# Side-chain swaps in a minibinder for a Sphingomonas XRE family regulator

The target, a DNA-binding XRE family transcriptional regulator from an unclassified Sphingomonas: MILIVRGATGNIAVDATAMDVRQRLGQNIRRLRRARGLAQEKFALQFGIDRTYVSGIERGARNPTVTIVQRFADALEVPIAELFAEHE

The starting design, a 94-residue minibinder: SLEELEKELSPEELDKLLSKTFDKHSGRLKKLVKEGKISEEEFEKIKEEAKKQLIEQMKKLGIPMPKKVVRALMELKIDGIEEKYEKAIKEAEQ

Structure prediction before any mutation:
Amino acid sequence: MILIVRGATGNIAVDATAMDVRQRLGQNIRRLRRARGLAQEKFALQFGIDRTYVSGIERGARNPTVTIVQRFADALEVPIAELFAEHE
Amino acid sequence: SLEELEKELSPEELDKLLSKTFDKHSGRLKKLVKEGKISEEEFEKIKEEAKKQLIEQMKKLGIPMPKKVVRALMELKIDGIEEKYEKAIKEAEQ
């Protein structure tokens, strides 16, 4: 069962019993971006990719290539494993 | 440290993990095999190529290969493969 996390800026309450890998990747990217104080628009500019694509990744709606996943890790300055970390 | 908690896989462990992940997460491709839209031979070729491509990509990009990273990236790759095949078949049937 997948529970949709609401609120773009504040509340992330997650009970993802069978969360797929796209959703976990997107949630971690959003968390790490927010931890750096970056708005989605500024992050997309720094990443050098369309903001709509970044939004799609964060929502789990896009299937990025391995190269793109590594670029997110680089932009967020974390090891790639942090993009798939399990929280809670 | 995180390195001390998760160690990189041997080549044999990597092959087994990739095969297991593919078999577990390729349900839509297996459905296409059952429906006769792709053959069992094509299924096995897709599986072996996906494993080979992921290993090559991780090596080229210098991505460390602990179990959790390998599994997650393979799942993403399988999802992408399944979407491409389903889309191509749907368009061919029009």
């Amino acid at each position: 069962m997948i529970l949709i996390v609401r609120g773009a800026t504040g509340n992330i309450a997650v009970d993802a019993t069978a969360m797929d890998v796209r959703q976990r990747l997107g949630q971690n990217i959003r968390r790490l971006r927010r931890a750096r104080g970056l708005a989605q628009e500024k992050f997309a500019l720094q990443f050098g990719i369309d903001r709509t694509y970044v939004s799609g990744i964060e929502r789990g709606a896009r299937n990025p290539t391995v190269t793109i996943v590594q670029r997110f890790a680089d932009a967020l300055e974390v090891p790639i494993a942090e993009l798939f970390a399990e929280h809670e | 440290s995180l390195e001390e908690l998760e160690k990189e896989l041997s080549p044999e462990e990597l092959d087994k993990l990739l095969s297991k992940t593919f078999d577990k997460h390729s349900g839509r491709l297996k459905k296409l095999v059952k429906e006769g839209k792709i053959s069992e031979e094509e299924f096995e070729k897709i599986k072996e190529e996906a494993k080979k491509q992921l290993i090559e990509q991780m090596k080229k990009l210098g991505i460390p290969m602990p179990k959790k990273v390998v599994r997650a990236l393979m799942e993403l790759k399988i999802d992408g493969i399944e979407e491409k095949y389903e889309k191509a078949i749907k368009e061919a049937e029009q």

The site on the target combines hydrophobic residues, including Val21, Val66, Ile80 and Phe84, with polar ones such as Asp20, Arg22 and Asn63. The binder meets it with helix 3, helix 4 and the loop between them.

All structures and binding effects here are computed, not measured. Each step alters the parent, meaning the best design so far, and is judged against it.

## Step 1: glycine 80 to glutamate

Problem: Binder Gly80, in helix 4, grazes target Asn63. In the model, does glutamate here tighten or loosen the complex?

Solution: It loosens the modelled complex, and the parent stays. Glu80 still only brushes Asn63, and the binder shifts. A long, charged side chain may be awkward to fit here.

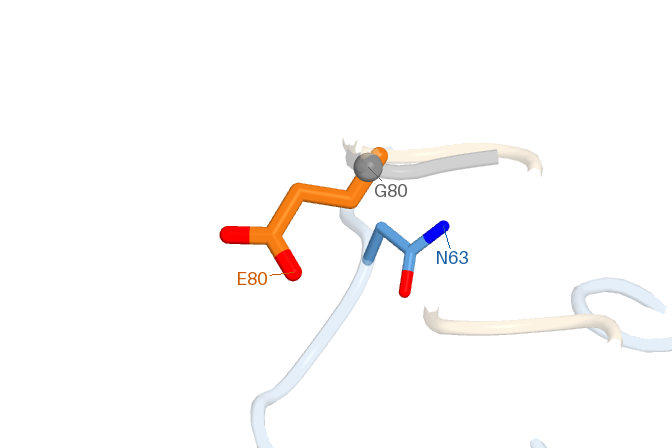
Glycine 80 to glutamate near target Asn63, with the old residue gray, the new one orange and target residues blue. Only one of the repeated predictions is pictured each time, with dashes for its possible hydrogen bonds; the description keeps to bonds found in a majority of the models.

## Step 2: leucine 54 to methionine

Problem: Binder Leu54, in helix 3, lightly touches target Val66. Determine whether predicted binding rises with methionine.

Solution: No, it falls sharply, so the swap is dropped. The model finds no reliable placement for the binder. So light a contact hardly explains this; leucine may support the binder's own fold.

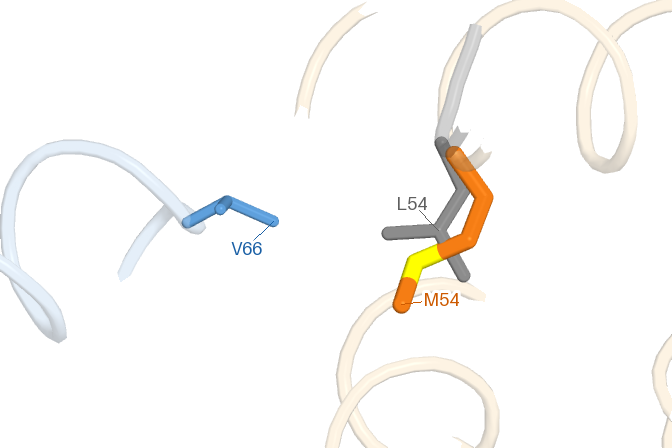
Leucine 54 to methionine near target Val66, with the variant overlaid on the parent's pose.

## Step 3: methionine 65 to aspartate

Problem: Binder Met65, in the loop, has no consistent contact with the target. Does aspartate cost us anything in predicted binding?

Solution: Yes, a great deal, and we keep methionine. Asp65 finds no lasting partner either, yet the binder moves. Contacts offer no explanation, though a charge might unsettle the loop.

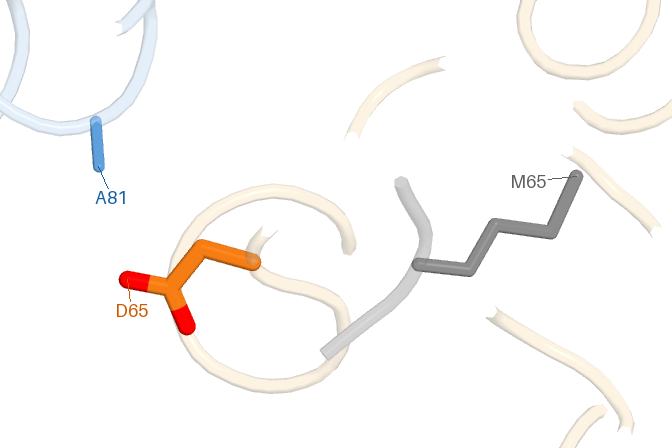
Methionine 65 to aspartate with target Ala81, the parent binder overlaid on the new pose.

## Step 4: alanine 72 to serine

Problem: Binder Ala72, in helix 4, rests against target Phe84. Describe the predicted binding consequence of serine or two.

Solution: Steep decline. The parent stands. Ser72 still meets Phe84, but the binder repositions, its Glu75 forming a salt bridge with target Arg24 and its Leu76 leaning on target Asn63. The added hydroxyl may crowd a tight, nonpolar spot.

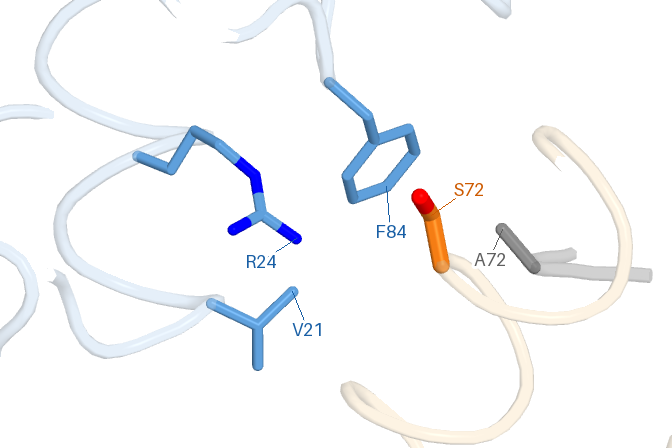
Alanine 72 to serine beside target Val21, Arg24 and Phe84.

## Step 5: glutamate 83 to lysine

Problem: Binder Glu83, in helix 4, forms a salt bridge with target Arg22. Is lysine good or bad news for predicted binding?

Solution: Bad news, so glutamate remains. Lys83 puts a positive charge close to Arg22, and repulsion probably replaces attraction. A new contact between binder Asp79 and target Asn63 does not compensate.

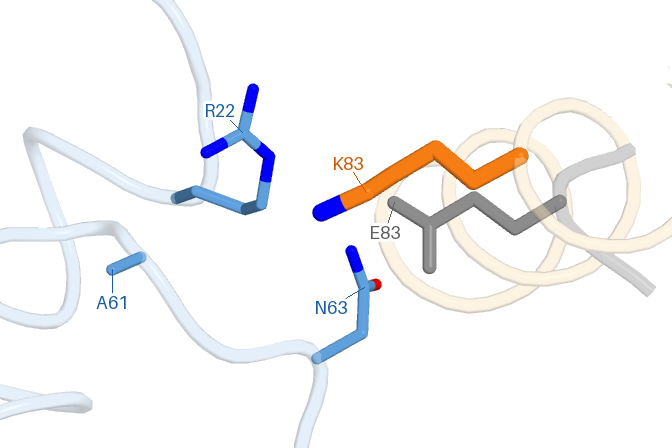
Glutamate 83 to lysine near target Arg22, Ala61 and Asn63.

## Step 6: aspartate 79 to histidine

Problem: Binder Asp79, in helix 4, also forms a salt bridge with target Arg22. In the model, does histidine tighten or loosen the complex?

Solution: It tightens the modelled complex, and this variant becomes the parent. His79 gives up the salt bridge and lies against Arg22. A ring resting on arginine may be worth more than an ion pair competing with water.

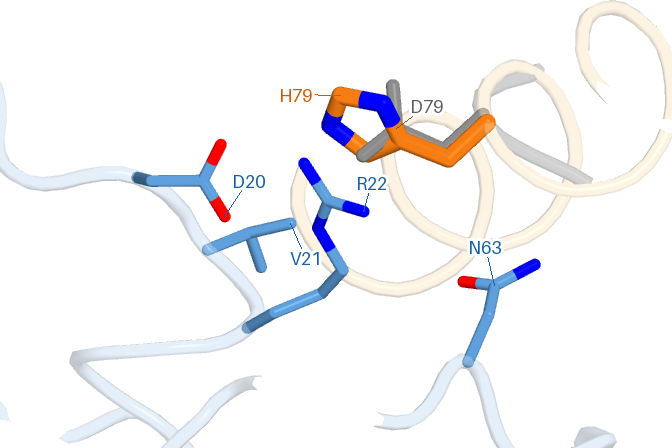
Aspartate 79 to histidine among target Asp20, Val21, Arg22 and Asn63.

## Step 7: isoleucine 63 to leucine, lysine 68 to phenylalanine, leucine 73 to methionine

Problem: The binder's loop residue Ile63 contacts target Ile80. In helix 4, Lys68 skims target Phe84 and Glu86, while Leu73 meets target Val66 and Phe84. Determine whether predicted binding rises with these swaps.

Solution: No, it falls steeply, and none is kept. Phe68 settles on target Ala81 and Phe84, Met73 keeps leucine's partners, and binder Leu61 reaches target Gln70. Leu63, however, loses its hold on the target. That may matter, but the swaps cannot be judged separately.

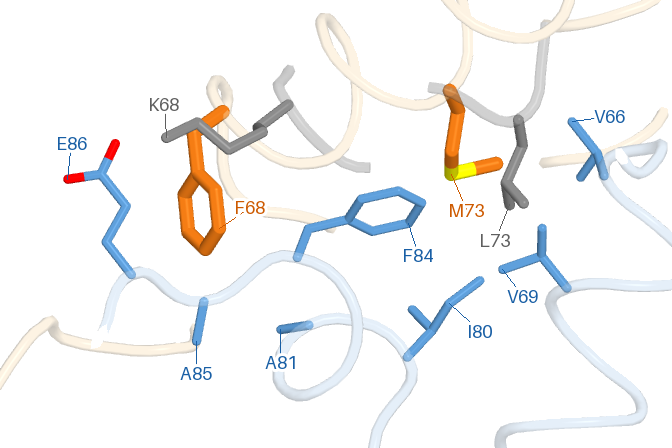
Leucine 73 to methionine and lysine 68 to phenylalanine, with target residues including Val66, Ala81 and Phe84.

## Step 8: leucine 61 to methionine, glutamate 75 to glutamine, leucine 76 to alanine

Problem: Binder Leu61, in helix 3, touches target Val66. In helix 4, Glu75 touches target Val21, while Leu76 contacts target Val21, Arg22 and Phe84 and hydrogen-bonds through its backbone to target Asn63. Do these swaps cost any predicted binding?

Solution: Yes, much is lost, and the parent stays. No dependable bound arrangement emerges. Trimming the well-connected Leu76 is a plausible cause, though it is not isolated here.

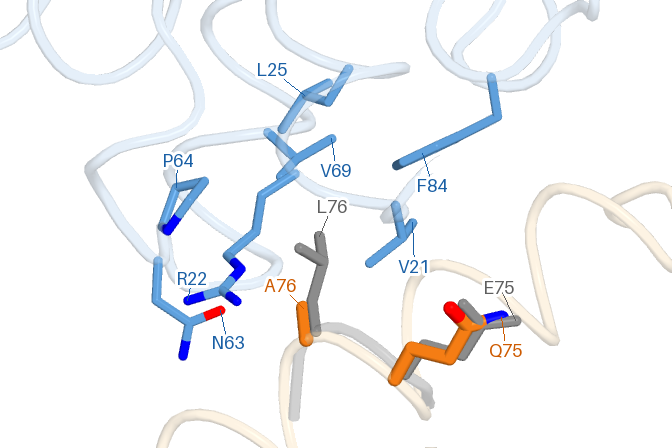
Leucine 76 to alanine and glutamate 75 to glutamine, overlaid on the parent's pose near target Val21, Arg22, Asn63 and Phe84.

## Step 9: leucine 61 to isoleucine

Problem: Binder Leu61 sits against target Val66. Describe the predicted binding consequence of isoleucine.

Solution: Decline. Leucine stays. Ile61 touches target Val66 and Gln70, binder Leu76 reaches target Leu25, and binder Glu83 hydrogen-bonds to target Asn63. But binder Ile63 leaves target Ile80, and Leu76 loses its backbone bond to Asn63. Branching nearer the backbone may disturb more useful contacts than it creates.

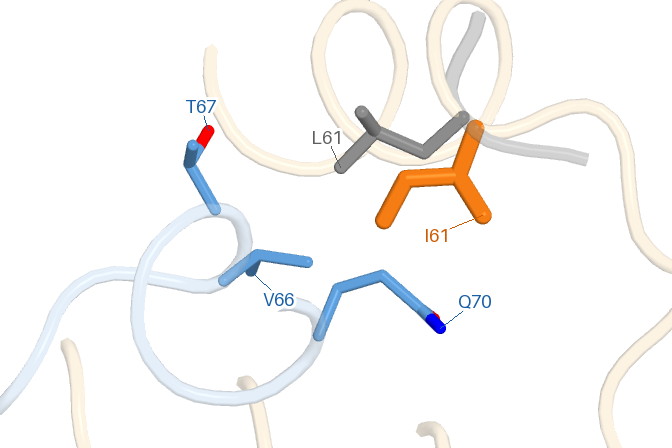
Leucine 61 to isoleucine beside target Val66, Thr67 and Gln70.

## Step 10: alanine 72 to valine

Problem: Binder Ala72 lies against target Phe84. Is valine good or bad news for predicted binding?

Solution: Very bad news, and the swap is discarded. Val72 keeps the Phe84 contact, but binder Leu73 loses target Val66, and binder Leu76 trades target Phe84 for Pro64. Nonpolar valine fares poorly, as polar serine does, suggesting that bulk is the trouble.

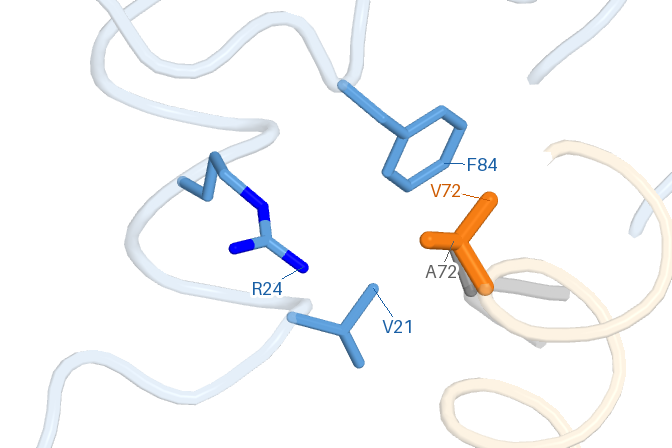
Alanine 72 to valine beside target Val21, Arg24 and Phe84.

## Step 11: leucine 76 to valine

Problem: Binder Leu76 contacts target Val21, Arg22 and Phe84, with a backbone bond to target Asn63. In the model, does valine tighten or loosen the complex?

Solution: It loosens the modelled complex greatly, so leucine remains. Val76 keeps Val21, Phe84 and the hydrogen bond, but misses Arg22, and the binder shifts. Valine is probably too short to fill this space.

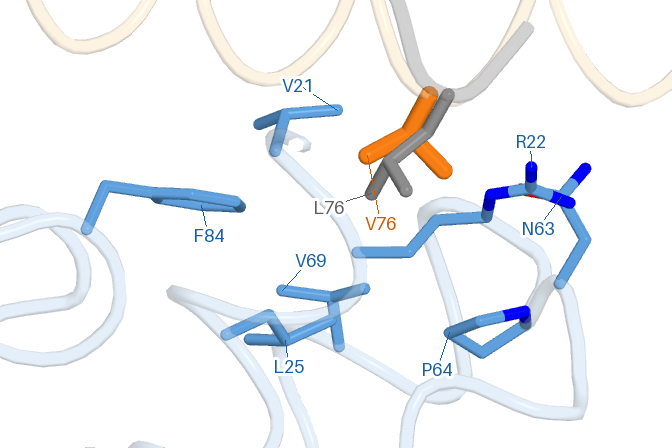
Leucine 76 to valine among target residues including Val21, Arg22, Asn63 and Phe84.

## Step 12: alanine 72 to glycine

Problem: The methyl group of binder Ala72 meets target Phe84. Determine whether predicted binding rises with glycine.

Solution: Yes, it rises, giving a new parent with Gly72 and His79. Gly72 only grazes target Val21 and Phe84, but other contacts form: binder Ile63 with target Gln70, binder Lys68 with target Phe84, and binder Leu73 with target Val69. Glycine usually destabilizes helices, yet here it may let helix 4 sit closer.

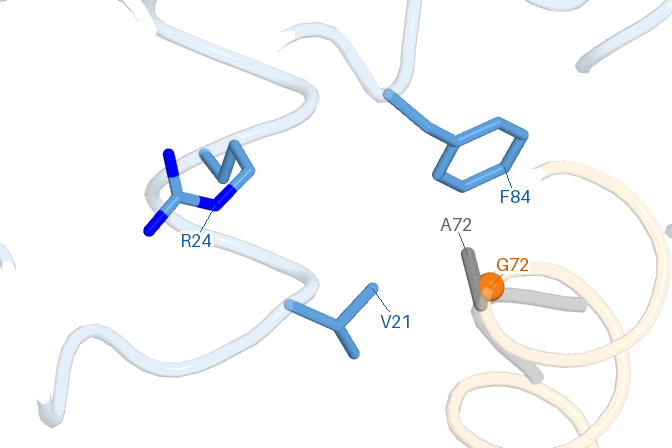
Alanine 72 to glycine beside target Val21, Arg24 and Phe84.

## Step 13: leucine 61 to glutamine, isoleucine 63 to phenylalanine, glycine 72 to leucine

Problem: Binder Leu61 contacts target Val66, binder Ile63 contacts target Gln70 and Ile80, and binder Gly72 skims target Val21 and Phe84. Do these swaps cost any predicted binding?

Solution: Yes, the loss is large, and all are dropped. The model cannot place the binder with confidence. Crowding by Leu72 would fit the earlier steps, but the other swaps may contribute.

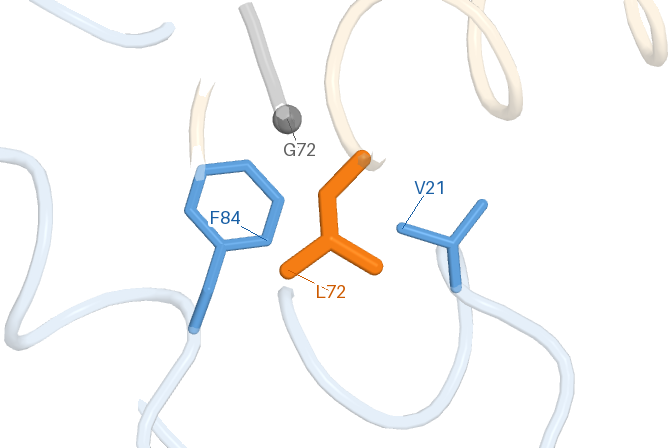
Glycine 72 to leucine with target Val21 and Phe84.

## Step 14: leucine 61 to serine, leucine 73 to methionine, histidine 79 to leucine

Problem: Binder Leu61 touches target Val66, and binder Leu73 touches target Val66, Val69 and Phe84. In this parent, binder His79 lies against target Arg22 and also hydrogen-bonds to target Asp20. Briefly describe the predicted binding consequence of these swaps.

Solution: Sharp decline. The parent stands. Ser61 only brushes target Val66 and Thr67, Met73 keeps leucine's contacts, and Leu79 meets Arg22 but cannot bond to Asp20. The binder moves, pairing its Glu75 with target Arg24. Thinner packing and the missing hydrogen bond may share the blame.

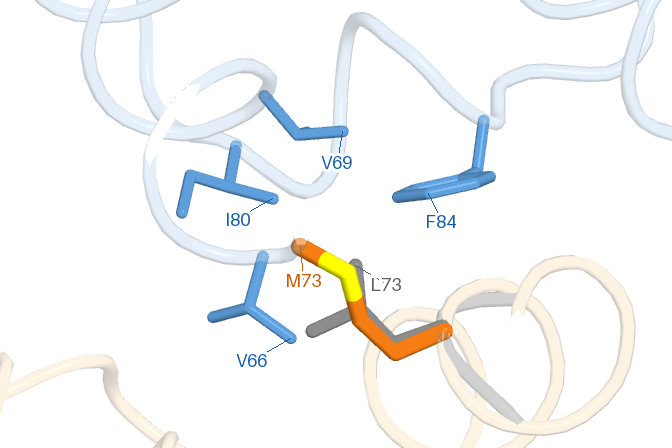
Leucine 73 to methionine among target Val66, Val69, Ile80 and Phe84.

## Step 15: leucine 76 to isoleucine

Problem: Binder Leu76 now contacts target Val21, Arg22, Leu25, Pro64 and Phe84, with its backbone bonded to target Asn63. Is isoleucine good or bad news for predicted binding?

Solution: Bad news, so we keep leucine. Ile76 loses Arg22 and Leu25 while retaining the rest. Like valine, it branches next to the backbone and probably lacks leucine's reach.

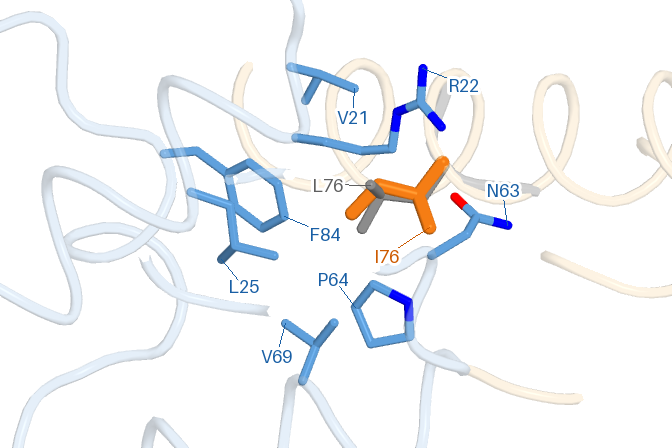
Leucine 76 to isoleucine among target residues including Val21, Arg22, Leu25 and Phe84.

## Step 16: glutamate 75 to serine

Problem: Binder Glu75 rests on target Val21. In the model, does serine tighten or loosen the complex?

Solution: It loosens the modelled complex considerably, and the parent stays. Ser75 still touches Val21, so the contacts leave the drop unexplained. Glutamate may cover the valine better or support the helix.

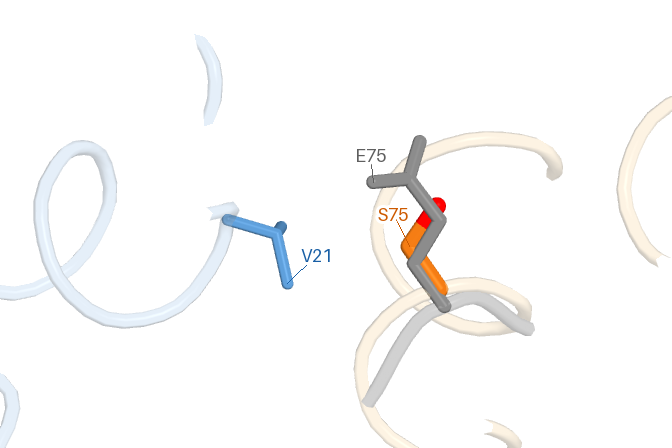
Glutamate 75 to serine beside target Val21.

## Step 17: glutamate 75 to isoleucine

Problem: Binder Glu75 again starts against target Val21. Determine whether predicted binding rises with isoleucine.

Solution: No, it falls, though less than with serine, and glutamate remains. Ile75 touches Val21, but binder Leu76 loses target Leu25 and binder His79 no longer lies against target Arg22. A long, unbranched stem may suit this spot better than a short or branched one.

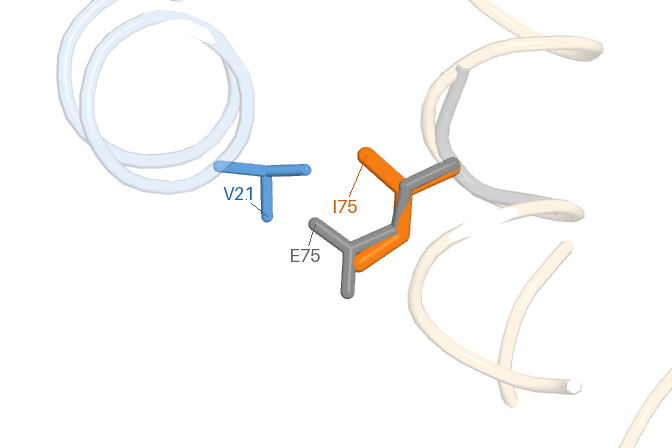
Glutamate 75 to isoleucine beside target Val21, with the parent binder overlaid on the new pose.

## Step 18: lysine 68 to leucine, lysine 77 to methionine, glycine 80 to alanine

Problem: In binder helix 4, Lys68 contacts target Phe84, Lys77 has no regular target partner, and Gly80 grazes target Asn63. Do these swaps cost any predicted binding?

Solution: No, predicted binding improves, and all three enter the parent. Each new residue repeats its predecessor's contacts or lack of them, while binder Leu76 loses target Arg22. Leucine may suit the aromatic ring and alanine may steady the helix, but neither the contacts nor this combined change can assign the credit.

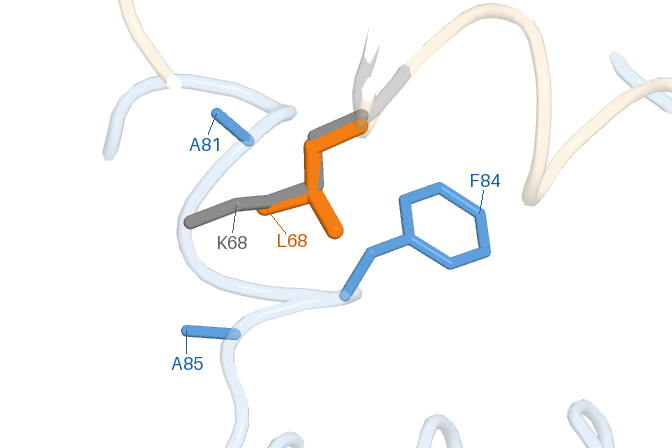
Lysine 68 to leucine beside target Ala81, Phe84 and Ala85.

## Step 19: histidine 79 to threonine

Problem: Binder His79 hydrogen-bonds to target Asp20 and lies against target Arg22. Describe the predicted binding consequence of threonine.

Solution: Decline. Histidine stays. Thr79 gives up both partners and touches target Asn63 instead, while binder Leu5 meets target Ala81. Threonine seems too small to span Asp20 and Arg22.

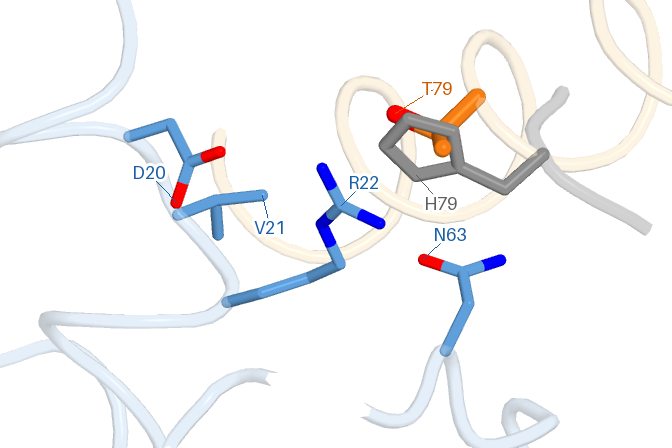
Histidine 79 to threonine among target Asp20, Val21, Arg22 and Asn63.

## The resulting design

The best design overall comes from step 18: SLEELEKELSPEELDKLLSKTFDKHSGRLKKLVKEGKISEEEFEKIKEEAKKQLIEQMKKLGIPMPKLVVRGLMELMIHAIEEKYEKAIKEAEQ

It differs from the start at Leu68, Gly72, Met77, His79 and Ala80. Its predicted binding is far better, and its interface is modelled with confidence.

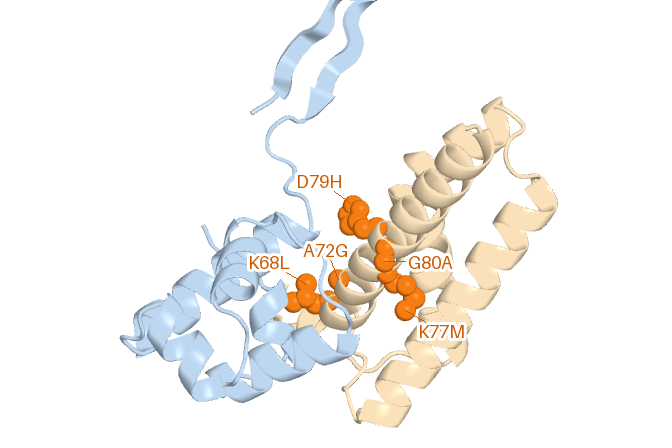
The final complex, with the target pale blue, the binder pale orange and the changed side chains as orange spheres.

## What this target wants from a binder

The predictions favor a close-fitting hydrophobic face on helix 4. Binder Leu68, Leu73 and Leu76 gather around target Phe84, with Leu73 also covering target Val66 and Val69. Leu76 adds target Val21, Pro64 and a backbone bond to Asn63. Binder Ile63 and Val69 cover target Ile80, although neither is swapped alone.

Shape appears to matter as much as hydrophobicity. The models prefer glycine at binder position 72, leucine over isoleucine at 61, and leucine over isoleucine or valine at 76. At the polar edge they favor glutamate at 75 against target Val21, histidine at 79 spanning target Asp20 and Arg22, and glutamate over lysine at 83.

They argue against bulk at binder position 72, a positive charge facing target Arg22, and acidic residues at binder positions 65 and 80. They also favor keeping binder Leu54 and Met65, where swaps bring large predicted losses despite little direct contact with the target.